A nanobody against a PIN domain

A tryptophan, flanked in sequence by two arginines, sits on a strand of our target, a PIN domain-containing protein from the Terrabacteria group. All structures and binding outcomes here are computed predictions, and none comes from an experiment.

Target sequence: MPAKVVDASVLGAIVFREPRAAEAVALLQDSDLYAPELMAYELSHIAQKKSILFPSQFNAFQLALEAAMSMDIRWRDARHPAVLRLALETGLTTYDACYLYLSRLLGAELATFDERLLRAT

Starting nanobody: QVQLQESGGGLVQPGGSLRLSCAASGFTFSDYAMRWYRQAPGEEREFVAFISYNGKRTNYADSVKGRFTISRDNGKNTLYLQMNSLKPEDTAVYFCVAGLGFLRYSWGQGTQVTVSS

Numbering runs sequentially along each chain, without an antibody scheme. Residues are the nanobody's unless marked as the target's. Each design mutates the running best, initially the starting nanobody.

1. Problem: D31S and R57S replace Asp31 in CDR1, whose backbone hydrogen-bonds to target Arg74, and Arg57 in CDR2, which rests on target Trp75. Is predicted binding worse or better? Solution: Far worse. No reliable complex emerges, and either mutation could be responsible.

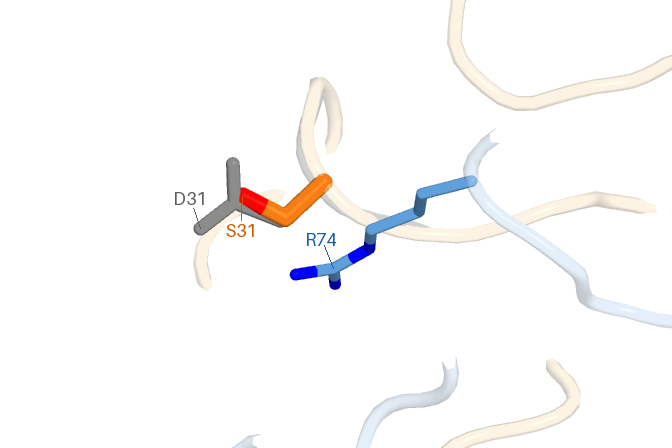
D31S laid onto the earlier design's pose near target Arg74, with the old side chain gray, the new orange and target residues blue. Throughout, dashed lines are the polar contacts of just the one model drawn; the discussion ignores those that don't recur across predictions.

2. Problem: Y32H changes a CDR1 tyrosine that grazes target Asp32 and Arg74. Y53E changes a CDR2 tyrosine that lies against target Arg74 and Arg76, hydrogen-bonding to the latter. Is this a better predicted binder than the running best? Solution: Yes, far better, and both mutations carry forward. His32 hydrogen-bonds to target Asp72 and Arg74. Glu53 bonds to the target's Trp75 backbone and, like Asp31, forms a salt bridge with its Arg76. Ala33 gains a backbone bond to target Asp72, while Arg35 loses its salt bridge there. The richer polar network probably helps, but neither mutation can claim sole credit.

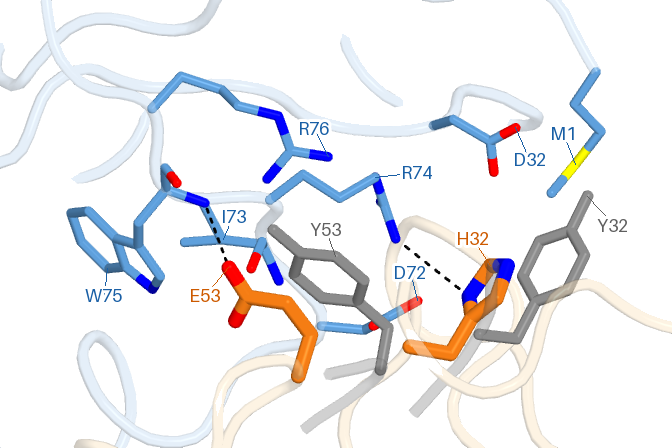
Y32H and Y53E with target Asp72, Arg74, Trp75 and Arg76.

3. Problem: F102L alters Phe102 in CDR3, which nestles among target Ile14, Val25, Leu28 and Leu33 and shares a backbone hydrogen bond with target Ser31. Is this bad news for predicted binding? Solution: Yes, very bad. The model finds no convincing placement. Leucine is hydrophobic too, but probably cannot fill the patch as the ring does.

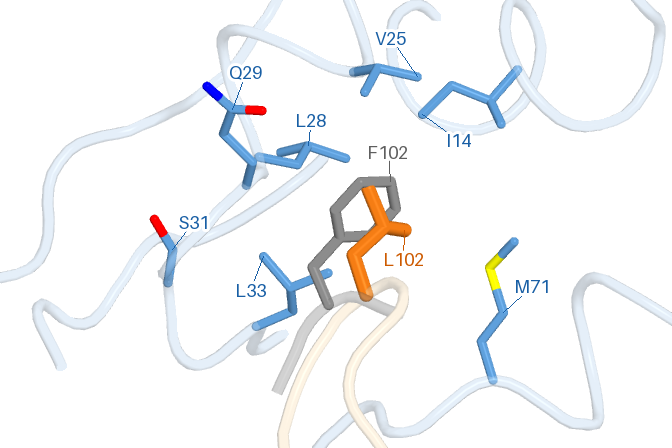
F102L with target Ile14, Val25, Leu28 and Leu33.

4. Problem: E53D shortens Glu53, which touches target Arg74, the Trp75 backbone and Arg76. Determine whether the variant retains, exceeds or falls short of the running best's predicted binding. Solution: It roughly retains it, and Glu53 stays. Aspartate makes the same contacts, so the shorter reach apparently suffices.

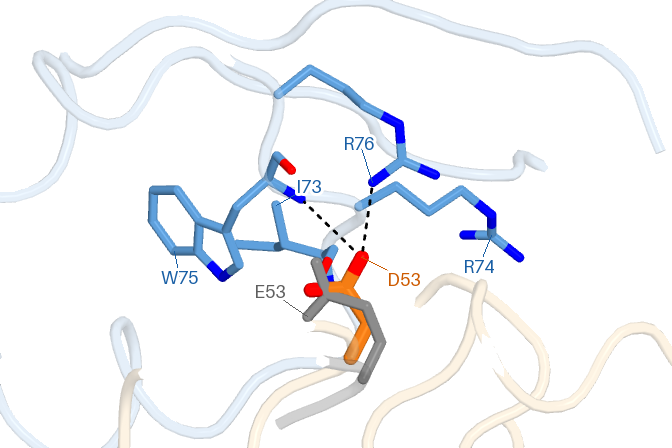
E53D with target Arg74, Trp75 and Arg76.

5. Problem: D31S now comes alone. Asp31 leans on target Arg74, bonds to it through the backbone and pairs with target Arg76. Does the mutation raise predicted affinity? Solution: No, it reduces it sharply, leaving no dependable pose. An acid plausibly suits these arginines better than a small neutral group. This mutation could by itself account for design 1.

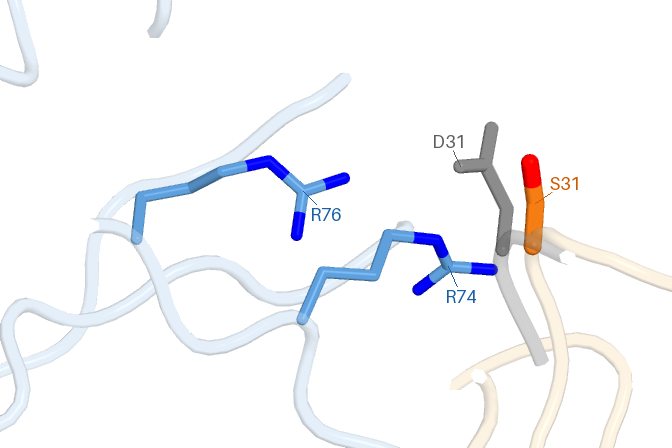
D31S with target Arg74 and Arg76.

6. Problem: H32Y restores tyrosine where histidine bonds to target Asp72 and Arg74, and F50Q replaces a CDR2 ring resting on target Ser70. Is modelled binding worse or better? Solution: Far worse, with no trustworthy complex. Losing the histidine's bonds, the ring's packing or both could explain it.

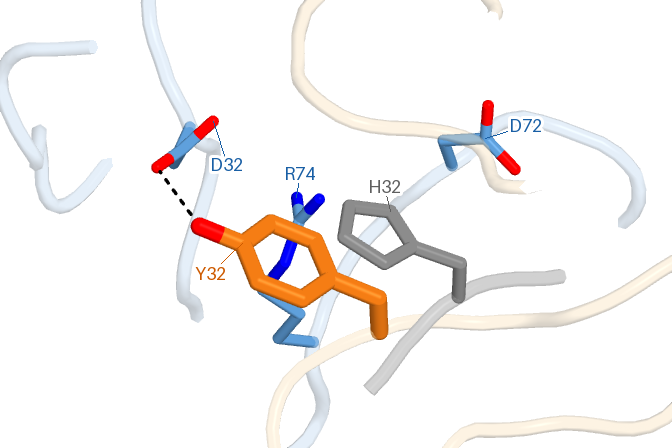
H32Y with target Asp32, Asp72 and Arg74.

7. Problem: R35Y replaces Arg35 in CDR1, hydrogen-bonded to the target's Ser70 backbone, and F102H replaces the ring in the hydrophobic patch. Is this version predicted to outdo the running best? Solution: No, it is a far poorer binder. Tyr35 keeps the bond, but His102 loses target Ile14 and Val25. A smaller, polar ring probably suits the patch badly, though R35Y may contribute.

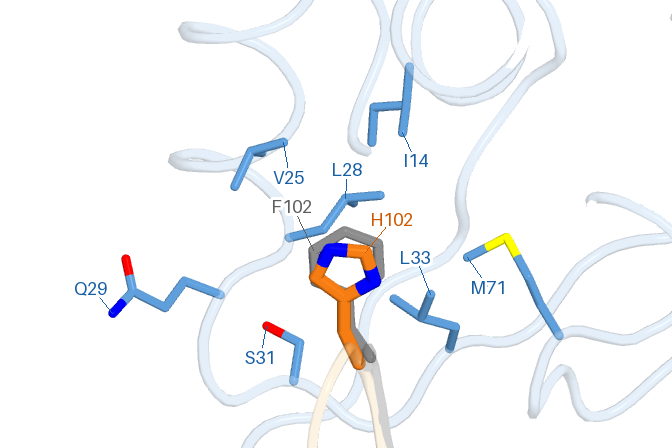
F102H with target Ile14, Val25, Leu28 and Leu33.

8. Problem: G99S and L100V alter CDR3, where Gly99 brushes target Asp72 and the Leu100 backbone hydrogen-bonds to it. Is the pair bad news for computed binding? Solution: Yes, very bad. Ser99 presses on target Asp72, while positions 100 and 101 both lose their backbone bonds to it. The added side chain or valine's branching may distort the loop.

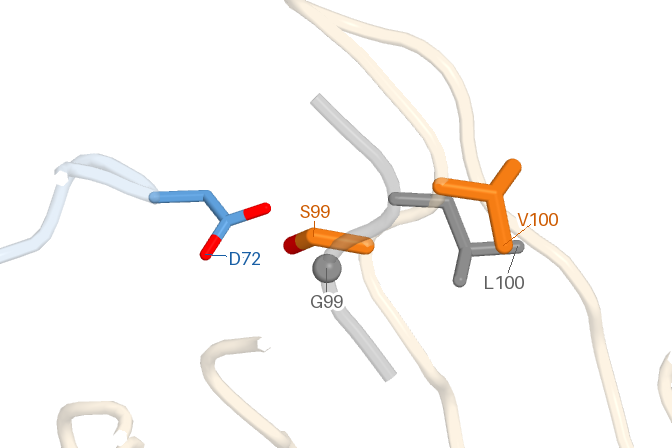
G99S and L100V with target Asp72.

9. Problem: L100W enlarges Leu100, whose backbone bonds to target Asp72. Does predicted binding match, exceed or fall short of the running best? Solution: It falls far short. That bond survives, but His32 loses its bond to target Asp72, and Phe102 its backbone bond to target Ser31. The bulky ring seems to displace its neighbours.

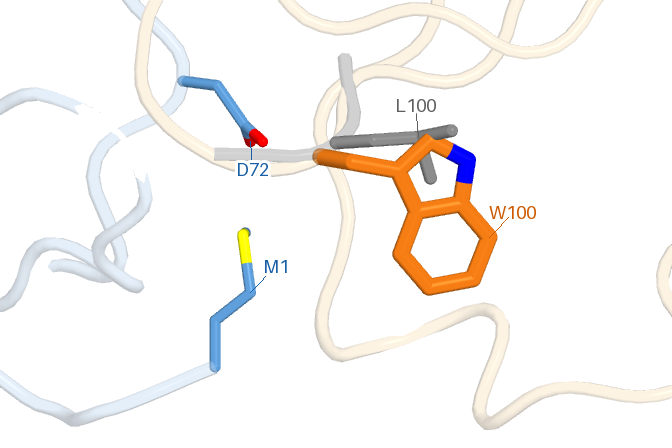
L100W with target Met1 and Asp72.

10. Problem: R57N shortens Arg57, which now forms a salt bridge with target Glu37 and lies across target Met69 and Trp75. Is a gain in affinity expected? Solution: No, a large loss, and the pose becomes uncertain. Asparagine is probably too short to span these partners.

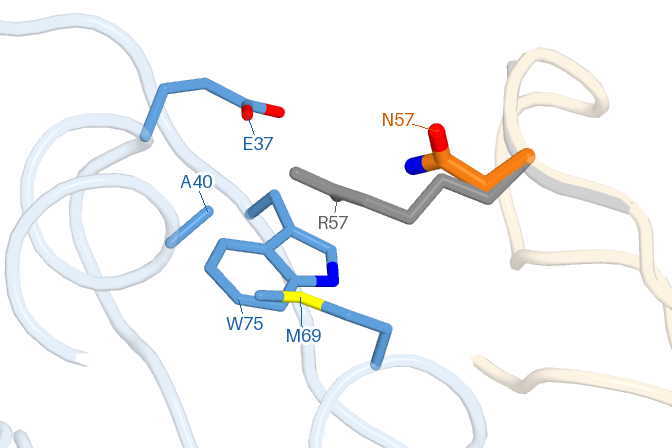
R57N laid onto the earlier design's pose near target Glu37, Met69 and Trp75.

11. Problem: E53S trims the glutamate beside the target's Arg74 to Arg76 stretch, and R57Y replaces the arginine touching target Glu37, Met69 and Trp75. Is predicted binding worse or better? Solution: Far worse. Tyr57 keeps all three partners, but Ser53 trades its position's contacts for a bond to the target's Ile73 backbone, and Asp31 loses its bond to target Arg74. Serine is the likelier culprit, though it is not tested alone.

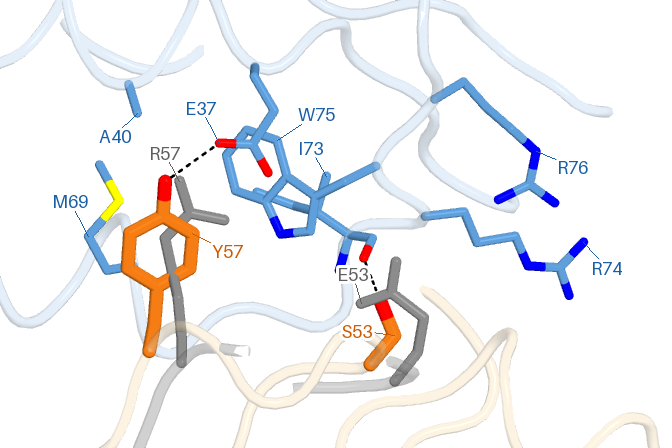
E53S and R57Y with target Glu37, Met69, Ile73, Arg74 and Trp75.

12. Problem: G99L adds bulk to Gly99, which only skims target Asp72. Is this a better predicted binder than the running best? Solution: No, a far poorer one, with no credible pose. The loop may need glycine's small size or backbone freedom.

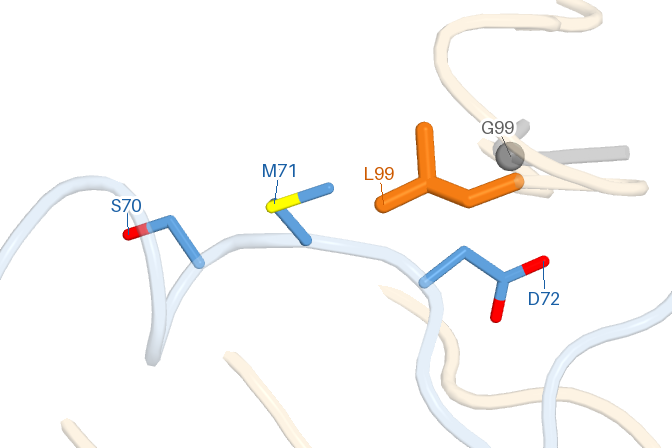
G99L with target Ser70, Met71 and Asp72.

13. Problem: E53Q neutralizes Glu53, which rests on target Arg74, bonds to the Trp75 backbone and forms a salt bridge with target Arg76. Is this bad news for predicted binding? Solution: No, it is good news, and this design becomes the running best. Gln53 keeps the packing and backbone bond, while both it and Asp31 lack salt bridges to target Arg76. Those bridges appear dispensable, although the contacts do not explain the gain.

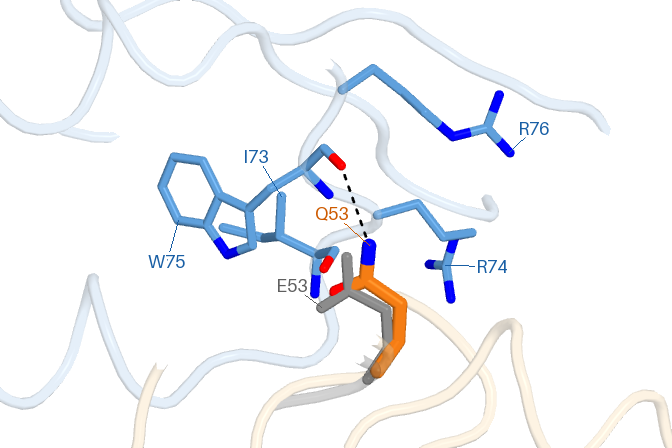
E53Q with target Arg74, Trp75 and Arg76.

14. Problem: G101Y puts a ring on Gly101 in CDR3, whose backbone bonds to target Asp72. Determine whether predicted binding holds, rises or falls. Solution: It falls steeply, and no reliable complex remains. A loop running this close to the target probably has no room for tyrosine.

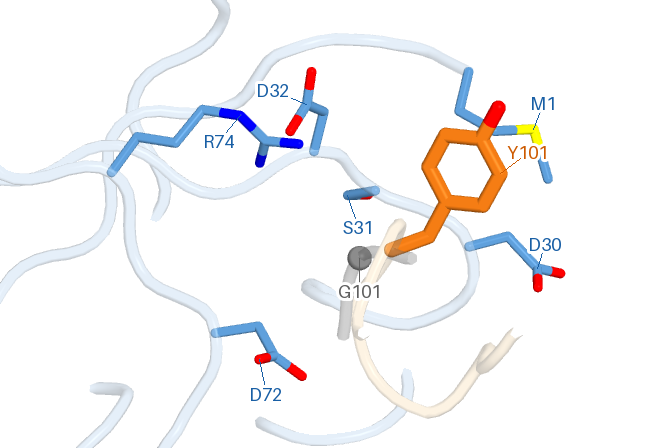
G101Y with target Asp30, Ser31, Asp32 and Asp72.

15. Problem: L103V shortens Leu103 in CDR3, lightly touching target Met71. Does it raise predicted affinity? Solution: No, it lowers it, though not drastically. Val103 has no lasting target contact, while Phe102 picks up target Met71. So small a contact change explains little; branching may affect the loop's shape.

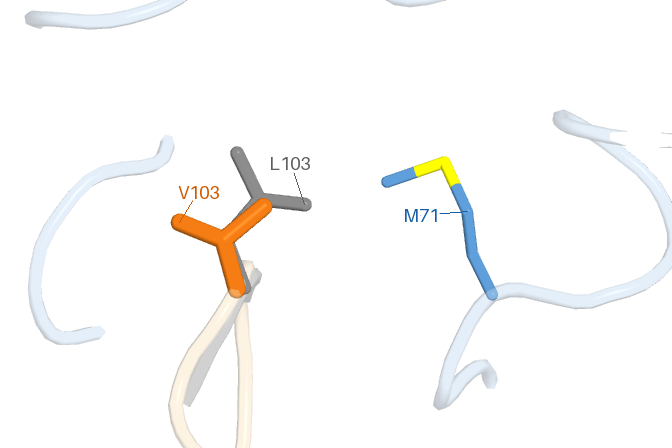
L103V with target Met71.

16. Problem: A33P replaces Ala33 in CDR1, which sits against target Asp72 and bonds to it through the backbone. R35Y again replaces the arginine bonded to target Ser70. Is computed binding worse or better? Solution: Far worse. Tyr35 keeps its bond, but Pro33, lacking an amide hydrogen, only packs. Asp31 and Gln53 also slip off target Arg74. Proline is a plausible cause, but R35Y may share the blame.

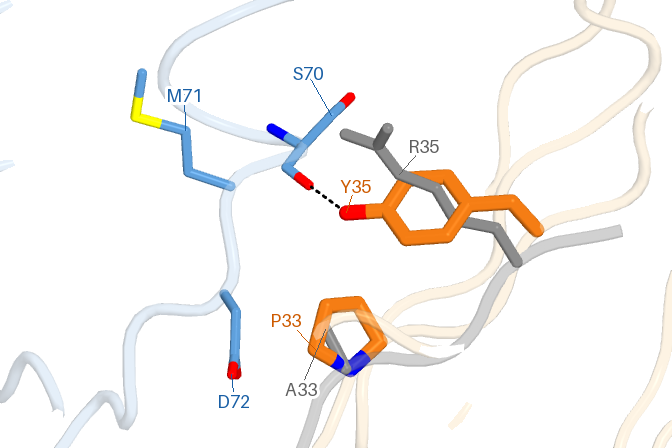
A33P and R35Y with target Ser70, Met71 and Asp72.

17. Problem: R57Y replaces the arginine on target Glu37 and Trp75, and L103Q the leucine grazing target Met71. Is this version predicted to bind better than the running best? Solution: No, they are about on par, and neither mutation is kept. Tyr57 hydrogen-bonds to target Glu37 and covers target Met69 and Trp75, while Gln103 brushes target Val25. Lys56 gains a salt bridge to target Glu37, perhaps standing in for the arginine. This apparent tolerance of tyrosine strengthens the case against serine in design 11.

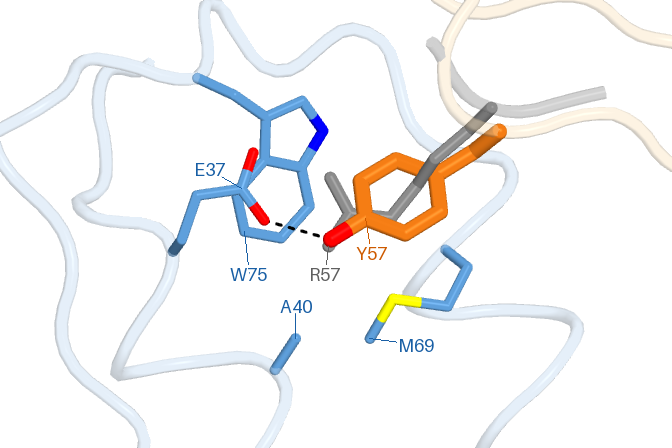
R57Y with target Glu37, Met69 and Trp75.

18. Problem: G99S changes the glycine near target Asp72, and R104T replaces a CDR3 arginine that rests on target Met1 and forms a salt bridge with target Asp30. Is this bad news for predicted binding? Solution: Yes, very bad, with no convincing placement. Every design that replaces Gly99 fares poorly, but losing the arginine's contacts may matter too.

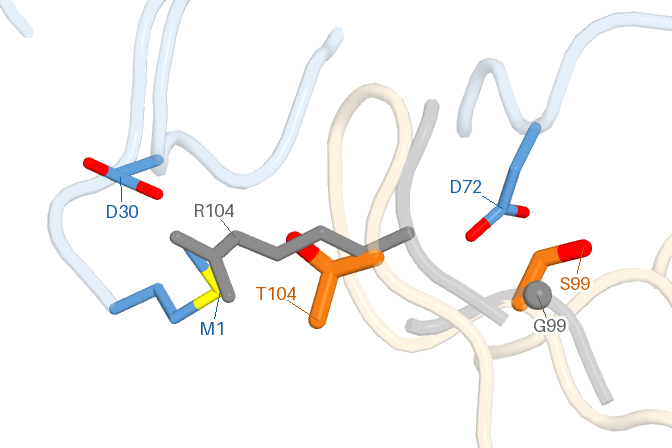
G99S and R104T with target Met1, Asp30 and Asp72.

The overall best is design 13, which carries Y32H and Y53Q relative to the start. It has a confidently modelled interface and far better predicted binding.

Final nanobody: QVQLQESGGGLVQPGGSLRLSCAASGFTFSDHAMRWYRQAPGEEREFVAFISQNGKRTNYADSVKGRFTISRDNGKNTLYLQMNSLKPEDTAVYFCVAGLGFLRYSWGQGTQVTVSS

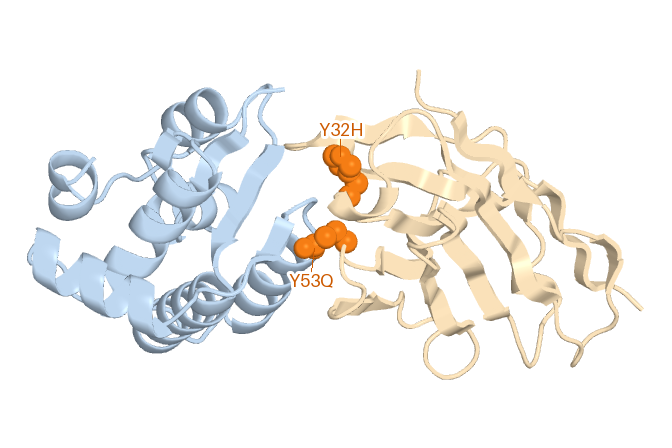
The final complex, with the target pale blue, the nanobody pale orange and side chains that differ from the start as orange spheres.

What does this target want? The predictions favor a hydrogen-bond network around its Asp72, supplied by His32 and the backbones of Ala33, Leu100 and Gly101, together with Phe102 in its hydrophobic patch. Along the target's Arg74 and Trp75, they favor aspartate at binder position 31 and glutamine at 53, ahead of either acid. Position 57 appears to need a long side chain that covers target Trp75 and bonds to target Glu37: arginine, or possibly tyrosine. Arg35, Phe50 and Arg104 add contacts, but are never tested singly.

The predictions argue against replacing glycine at 99 or 101, tryptophan at 100, leucine at 102, valine at 103, serine at 31 and asparagine at 57. With less certainty, since they come paired with other mutations, they also disfavor proline at 33, serine at 53 and histidine at 102.